The binder covers a patch of a DUF3088 family protein from an unclassified Ensifer, where two strands and the turn between them lie beside the target's N-terminus and a short stretch of helix. The surface mixes leucines and valines with charged side chains.

Target sequence: MTTQKLFLLTPGFEADGEKQFCPDCMLLEGVLAVFGQETAGLEVVRVPFAKPRKLLVDLVGEEHQSCPALVREVNGRLVAIDDPKQILAVLHEDFGIPTARGMA

The starting binder is an antibody Fv: VH: EVQLQQPGPVLVKPGASVRMSCKASGYNIKYHFMNWVKQSHGKSLEWIGIILAAFNTLKYNQKFKGKATLTVDTSSSTAYMELNSLTSEDSAVYYCTRRSRFDGSKGDTDYWGQGTSVTVSS VL: DVVLTQTPLSLPVNIGDQASISCKSTKSLFLSKGLSNVDWYLQKPGQSPQLLIYLASNRASGVPDRFSGSGSGTDFTLKISRVEAEDLGVYYCFQMQDDYTFGSGTKLEIK

Folding the sequences together gives this model.
Amino acid sequence: MTTQKLFLLTPGFEADGEKQFCPDCMLLEGVLAVFGQETAGLEVVRVPFAKPRKLLVDLVGEEHQSCPALVREVNGRLVAIDDPKQILAVLHEDFGIPTARGMA
Amino acid sequence: EVQLQQPGPVLVKPGASVRMSCKASGYNIKYHFMNWVKQSHGKSLEWIGIILAAFNTLKYNQKFKGKATLTVDTSSSTAYMELNSLTSEDSAVYYCTRRSRFDGSKGDTDYWGQGTSVTVSS
Amino acid sequence: DVVLTQTPLSLPVNIGDQASISCKSTKSLFLSKGLSNVDWYLQKPGQSPQLLIYLASNRASGVPDRFSGSGSGTDFTLKISRVEAEDLGVYYCFQMQDDYTFGSGTKLEIK
């Protein structure tokens, strides 16, 4: 199993003068809540909305600090996967969560 | 400026162990892969292994499993490689190298230590 | 398991010549569209290797534009448009797709 870290925006933040949340991050929070046993080995790091998101930037650089981000080793380099569909596919393959219906 | 400092030549006896250092400066060693490479006299380069402290990643070339042990001390900014049960076949130059990241930056580069020459006298 | 075969093993040249070095892989090094997981290094006499080209065709920082890399799949080429004295040394291809391996090297030398 490849060592991985999932970076999510902290639920609930202020942006543009109003409270907001990241829909894609909340999708993954729901997956973690429901399939917590399967994903117990996954490290999840919650970061603030404001940039720079230092924990993420230190790993993959300023151009890849969008959240959600699944940071993993690919071919000797750290890569940030920031497409929720691709993140869910990796979680299915590596942790055995069910496949995401309708996200093809 | 990124630099990797390795110690000078060492002479060791067969059967002993050697631990060599790679002191990193100019960046945070915790967040970058460190690779180790062997170059035997008159031969090509061989990859030994890769370590990343931030992810607890540690991979070895199968040939070097049980021979080499890689560690990183983030507080001293130093990577280490230990070679055990030395034989004359272990005589080589050993490099540490921080490889470029695939993080969207073009024009990035690697950094290499100057190498530590290990001679195993029989 | 991935073997990188470089040709030629020795490449004598005059200063100002064009030089071309081949690296052939036993497995595809395809990573994604436009990217293959092969790098090129130069080791000058008495020095550590230095990165020239990453991901088949991208010049590393500080590398002159007379160096270019090309190829995809299993066949890769490093070209030097006009050889200079500082280019002499041994050139290695390297892959990190599977089992991280170096090519056998190509020595670029005068004559």

Binder residues are marked heavy or light, and all others belong to the target. Numbering runs sequentially along each chain, without an antibody numbering scheme. All structures and shifts in binding are computational predictions, not measurements.

## Round 1: heavy 33 and 55, light 55

The changes are heavy Phe33Val, heavy Phe55His and light Leu55Val. Heavy Phe33 rests against Glu73, Gly76, Arg77 and Leu78, while heavy Phe55 spans Thr3, Gln4, Lys5, Leu59, Val71 and Leu78. Light Leu55 only grazes Arg77.

The variant comes out behind in the prediction, leaving the start as the running best. It cannot be placed reliably on the target, so lost aromatic packing is only a possible cause.

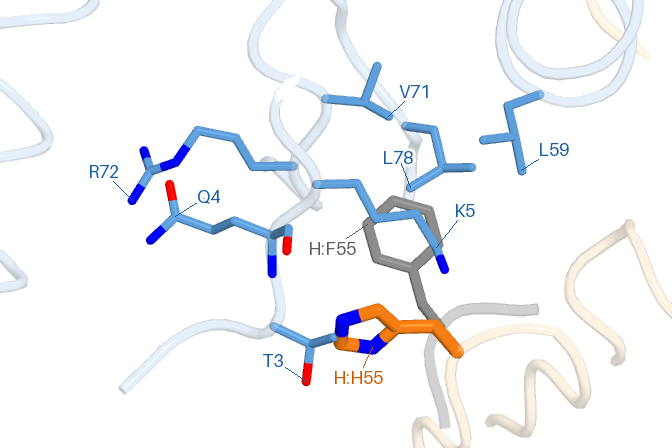
Heavy Phe55His is laid onto the earlier design's pose near Lys5, Leu59, Val71 and Leu78, with the old side chain gray, the new one orange and target residues blue. The close-ups each come from a single predicted structure, whose polar contacts are dashed; the text follows the consensus of the predictions, so the two can differ.

## Round 2: heavy 56

Heavy Asn56Gly removes a side chain that just brushes Thr3.

The prediction puts the two designs about level, and the change is not kept. The glycine has no stable contact, and light Tyr100 loses a hydrogen bond to Glu73. Neither interaction appears to count for much here.

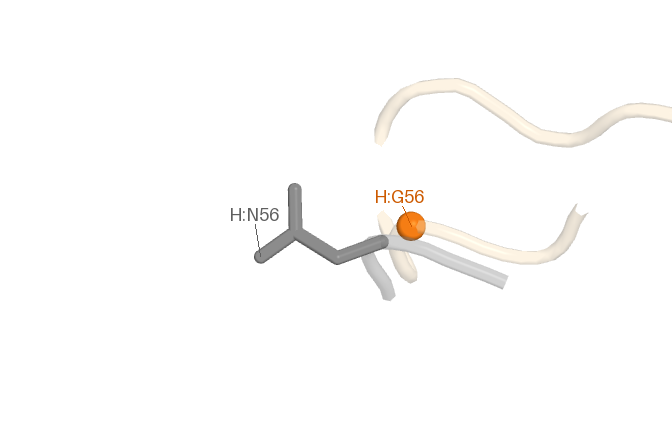
Heavy Asn56Gly is shown with no target residue near enough to draw.

## Round 3: heavy 57, 100 and 101

Heavy Thr57Val, heavy Ser100Ile and heavy Arg101Lys come together. The threonine grazes Thr3, the serine makes a backbone hydrogen bond to Arg77, and the heavy-chain arginine hydrogen-bonds to the backbone of Asp58 and Leu59.

This combination comes out ahead in the prediction and becomes the running best. Heavy Val57 packs against Thr3 and Glu73, heavy Ile100 has no stable contact, and heavy Lys101 only brushes Asp58. Light Tyr100 loses its bond to Glu73. The valine's packing may help, but with hydrogen bonds lost, the contacts explain the gain poorly.

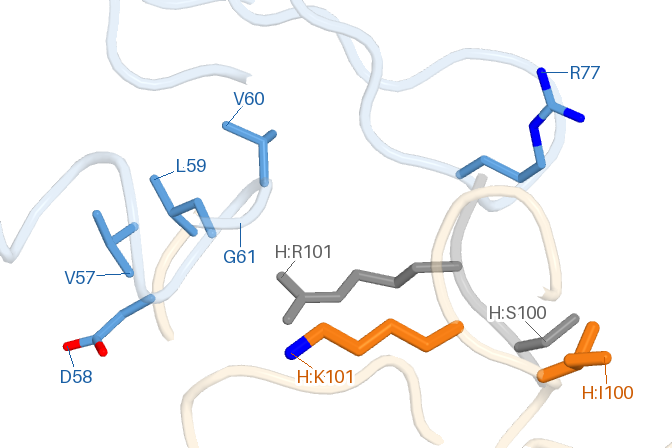
Heavy Arg101Lys and heavy Ser100Ile appear with Asp58, Leu59 and Arg77.

## Round 4: heavy 57 and 102, light 55

This round tries heavy Val57Ile, heavy Phe102Tyr and light Leu55Asp. Heavy Val57 touches Thr3 and Glu73, heavy Phe102 lies against Val79, and light Leu55 skims Arg77.

In the prediction the variant falls far behind, and it is dropped. Without a dependable model of the complex, the loss cannot be traced to any one change.

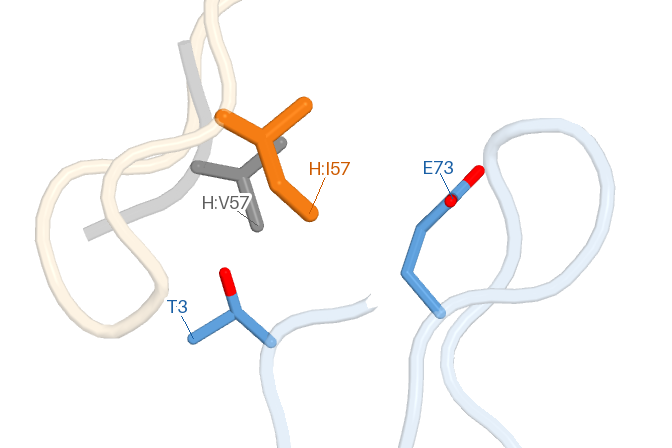
Heavy Val57Ile is shown beside Thr3 and Glu73.

## Round 5: heavy 52

Heavy Leu52Phe puts an aromatic ring where a leucine meets Leu78.

The ring comes out ahead in the prediction and is carried forward. It still touches Leu78, and the new contacts arise in CDR-H3, the third heavy-chain binding loop. Heavy Ile100 gains a backbone hydrogen bond to Arg77, heavy Lys101 pairs its backbone with that of Leu78, and heavy Phe102 reaches Val60. The larger side chain may help seat this loop along the target strand.

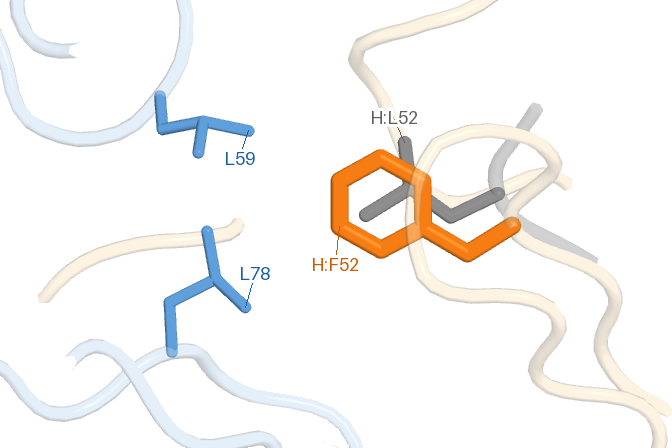
Heavy Leu52Phe is shown with Leu59 and Leu78.

## Round 6: heavy 33

Heavy Phe33Ser swaps the ring covering Glu73, Gly76, Arg77 and Leu78 for a small polar group.

The prediction places it behind the running best, which stands. The serine holds no lasting contact. Despite some new packing elsewhere, heavy Lys59 loses a salt bridge to Glu73 and heavy Ile100 loses its bond to Arg77. Serine is probably too small to cover the turn.

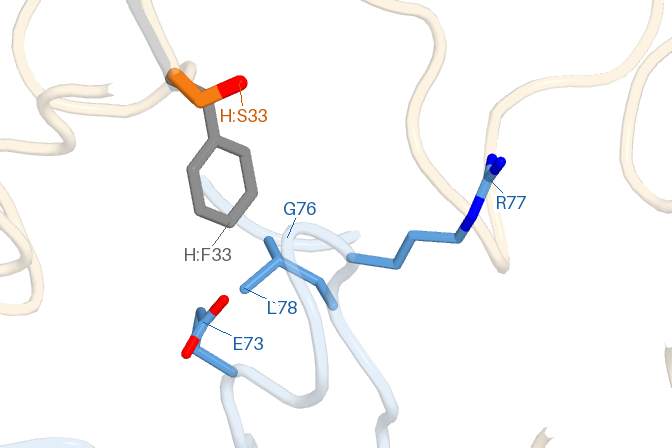
Heavy Phe33Ser appears with Glu73, Gly76, Arg77 and Leu78.

## Round 7: heavy 102

Heavy Phe102Gly deletes a ring that now lies among Val60, His64, Leu78, Val79 and Ala80.

This variant comes out far behind in the prediction and is set aside. Glycine merely grazes Arg77 and Leu78, and the bond from heavy Ile100 to Arg77 disappears. The change likely both uncovers a mostly hydrophobic patch and loosens the loop.

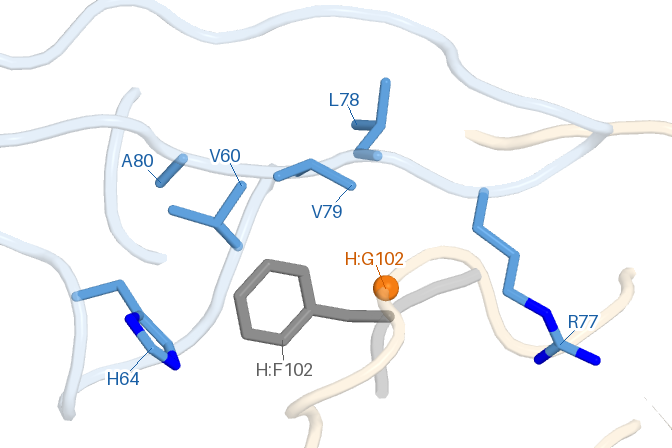
Heavy Phe102Gly is shown among Val60, His64, Leu78, Val79 and Ala80.

## Round 8: heavy 52, 55 and 102

Heavy Phe52Thr, heavy Phe55Met and heavy Phe102Thr replace rings that all touch Leu78. Heavy Phe55 also covers the N-terminal strand, and heavy Phe102 the patch around Val60.

Together they land far behind in the prediction, and none is kept. Heavy Met55 retains most of its ring's contacts, but heavy Thr52 has no stable partner and heavy Thr102 meets only Arg77. Heavy Lys101 loses its backbone pairing with Leu78. The threonines are the likelier culprits, though neither is tested alone.

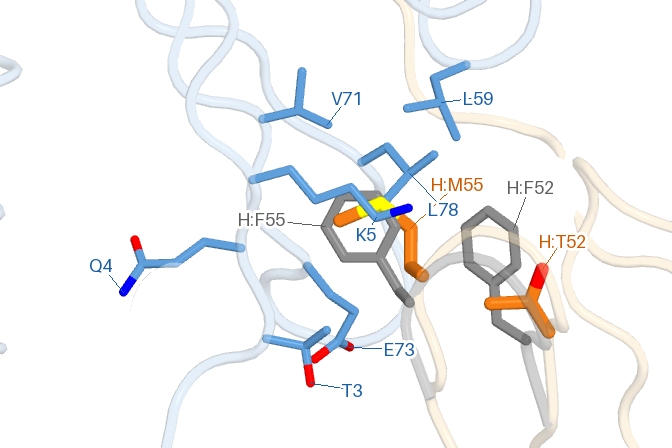
Heavy Phe55Met and heavy Phe52Thr appear with Lys5, Leu59, Val71 and Leu78.

## Round 9: heavy 103

Heavy Asp103Ile exchanges a charged residue with no stable target contact for a branched hydrophobic one.

Coming out ahead in the prediction, it becomes the running best. The isoleucine lies against Arg77 and Val79, and its backbone hydrogen-bonds to that of Leu78. Heavy Lys101 gains packing with Leu78 while losing a bond to Leu59. Isoleucine favors an extended backbone and is easier to bury than aspartate, which plausibly suits pairing with this strand.

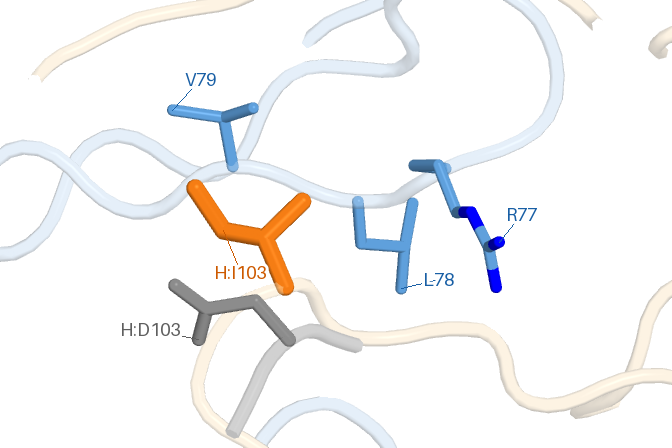
Heavy Asp103Ile is shown alongside Arg77, Leu78 and Val79.

## Round 10: heavy 31 and 102, light 97

The changes are heavy Tyr31Asn, heavy Phe102Tyr and light Gln97Asn. Heavy Tyr31 leans on Asp58, heavy Phe102 contacts Val60, His64, Leu78 and Ala80, and light Gln97 brushes Asn75.

The trio comes out ahead in the prediction, and all are kept. Heavy Tyr102 holds the same patch, while both new asparagines only skim the target. Elsewhere, heavy Asn56 gains packing with Met1, light Leu31 meets Arg77, and light Lys33 hydrogen-bonds to the backbone of Ala80. A small shift in seating may explain the gain, but no single change can be credited.

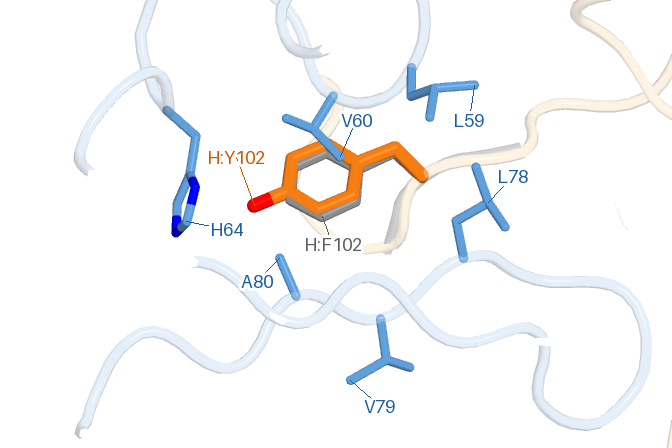
Heavy Phe102Tyr appears with Val60, His64, Leu78 and Ala80.

## Round 11: heavy 54

Heavy Ala54Trp enlarges a residue that makes a backbone hydrogen bond to Lys5.

The tryptophan ends up behind in the prediction, so alanine stays. The bond survives and the ring packs against target Lys5, Leu55 and Leu59, while heavy Asn56 loses its packing with Met1. The added contacts do not explain the result, though the bulk may disturb the loop.

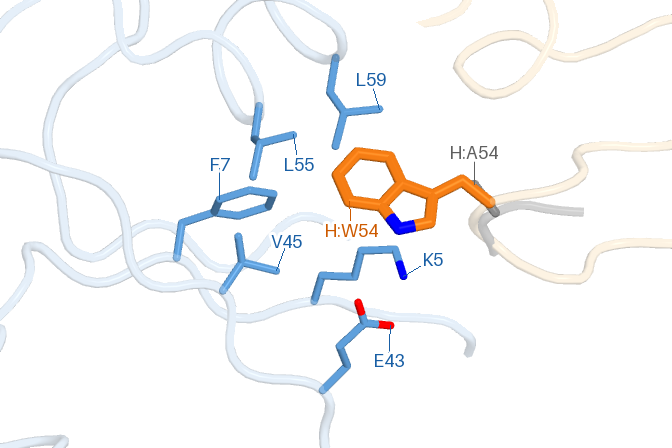
Heavy Ala54Trp is shown near target Lys5, Leu55 and Leu59.

## Round 12: heavy 56 and 100, light 37

Heavy Asn56Ile is combined with heavy Ile100Gly and light Asn37Pro. Heavy Asn56 now hydrogen-bonds to the backbone of Met1 and Thr2, heavy Ile100 to Arg77, and light Asn37 to Arg77 and the backbone of Asn75.

The prediction leaves this variant far behind, and the running best is unchanged. All those bonds vanish, as do the contacts that light Leu31 and light Lys33 gained in round 10. Losing this polar network probably matters, although the blame cannot be apportioned.

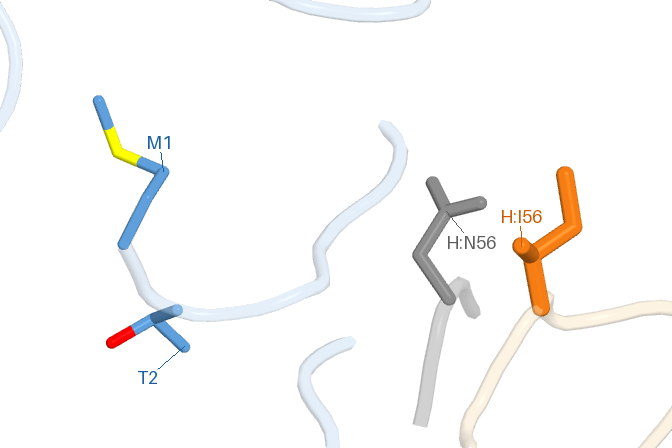
Heavy Asn56Ile is shown beside Met1 and Thr2.

## Round 13: heavy 33, 55 and 102

Heavy Phe33Tyr, heavy Phe55Thr and heavy Tyr102Phe alter the rings covering, respectively, the Gly76 turn, the surface between Lys5 and Leu78, and the Val60 patch.

The set comes out far behind in the prediction and is discarded. Its placement is too uncertain to read contacts from. Since earlier running bests carry heavy Phe102, suspicion falls on the other two changes.

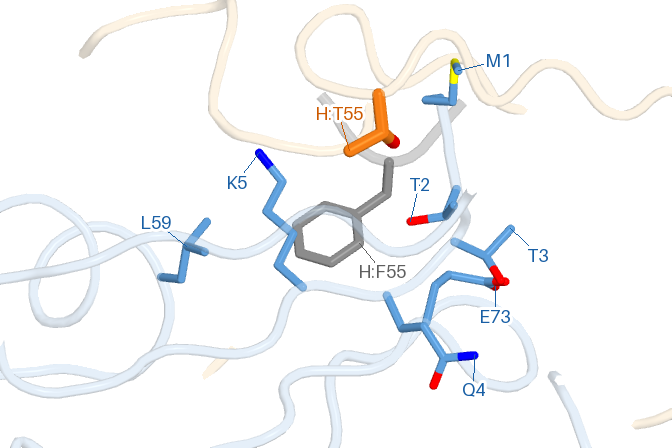
Heavy Phe55Thr is laid onto the earlier design's pose near Thr3, Gln4, Lys5, Leu59 and Glu73.

## Round 14: heavy 33

Heavy Phe33Arg puts a positive charge in place of the ring against Glu73, Gly76, Arg77 and Leu78.

Arginine trails far behind in the prediction, so phenylalanine remains. No trustworthy arrangement of the complex emerges. Although Glu73 offers an opposite charge, lost ring packing and repulsion from Arg77 may outweigh it.

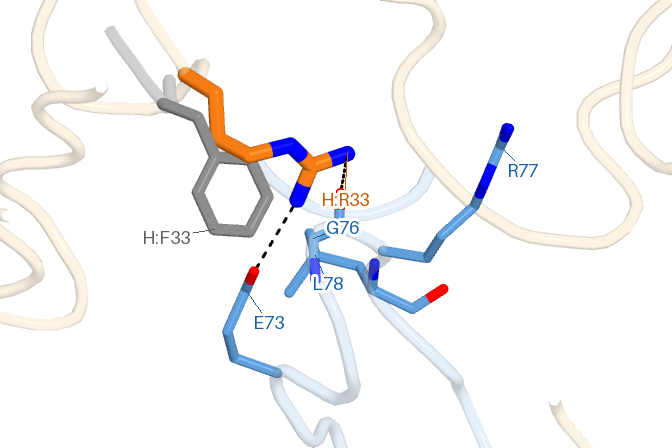
Heavy Phe33Arg appears with Glu73, Gly76, Arg77 and Leu78.

## Round 15: heavy 56 and 103, light 96

This round makes heavy Asn56Asp, heavy Ile103Pro and light Met96Gln. Heavy Asn56 bonds to Met1 and Thr2, heavy Ile103 pairs with the Leu78 backbone between Arg77 and Val79, and light Met96 lies against Arg77.

The variant comes out far behind in the prediction and is not adopted. Heavy Asp56 only grazes Thr3, heavy Pro103 skims Arg77 and Leu78, and light Gln96 bonds to the Asn75 backbone. Proline lacks an amide hydrogen, so broken strand pairing is a likely contributor.

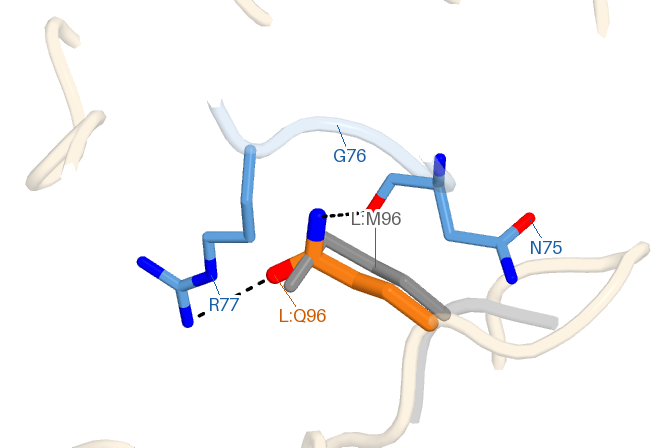
Light Met96Gln is shown with Asn75, Gly76 and Arg77.

## What the predictions favor

The best design overall comes from round 10 and stands far ahead of the start in the prediction. It carries heavy Tyr31Asn, Leu52Phe, Thr57Val, Ser100Ile, Arg101Lys, Phe102Tyr and Asp103Ile, plus light Gln97Asn.

Final sequence: VH: EVQLQQPGPVLVKPGASVRMSCKASGYNIKNHFMNWVKQSHGKSLEWIGIIFAAFNVLKYNQKFKGKATLTVDTSSSTAYMELNSLTSEDSAVYYCTRRIKYIGSKGDTDYWGQGTSVTVSS VL: DVVLTQTPLSLPVNIGDQASISCKSTKSLFLSKGLSNVDWYLQKPGQSPQLLIYLASNRASGVPDRFSGSGSGTDFTLKISRVEAEDLGVYYCFQMNDDYTFGSGTKLEIK

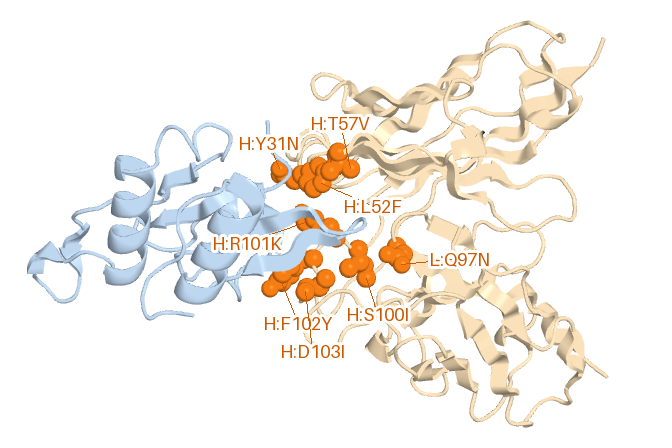
The final complex shows the target in pale blue, the binder in pale orange and side chains that differ from the start as orange spheres.

The predictions favor aromatic rings around Leu78: phenylalanine at heavy 33, 52 and 55, and tyrosine or phenylalanine at heavy 102. Single changes support the rings at heavy 33, 52 and 102, whereas the case for heavy 55 rests on contacts and combined changes.

They also favor backbone hydrogen bonds from CDR-H3 to Arg77 and Leu78, with a branched hydrophobic residue at heavy 103. In the modelled complex, Arg77 forms a salt bridge with light Asp39 and a hydrogen bond with light Asn37, flanked by nonpolar side chains at light 31, 55 and 96. Heavy Asn56, dispensable early on, ends up bonding to the target's N-terminus.

The choices to avoid are a small polar or positive residue at heavy 33, a small one at heavy 102 and great bulk at heavy 54. Less certainly, the predictions also disfavor proline or glycine where the binder hydrogen-bonds to Arg77 and Leu78.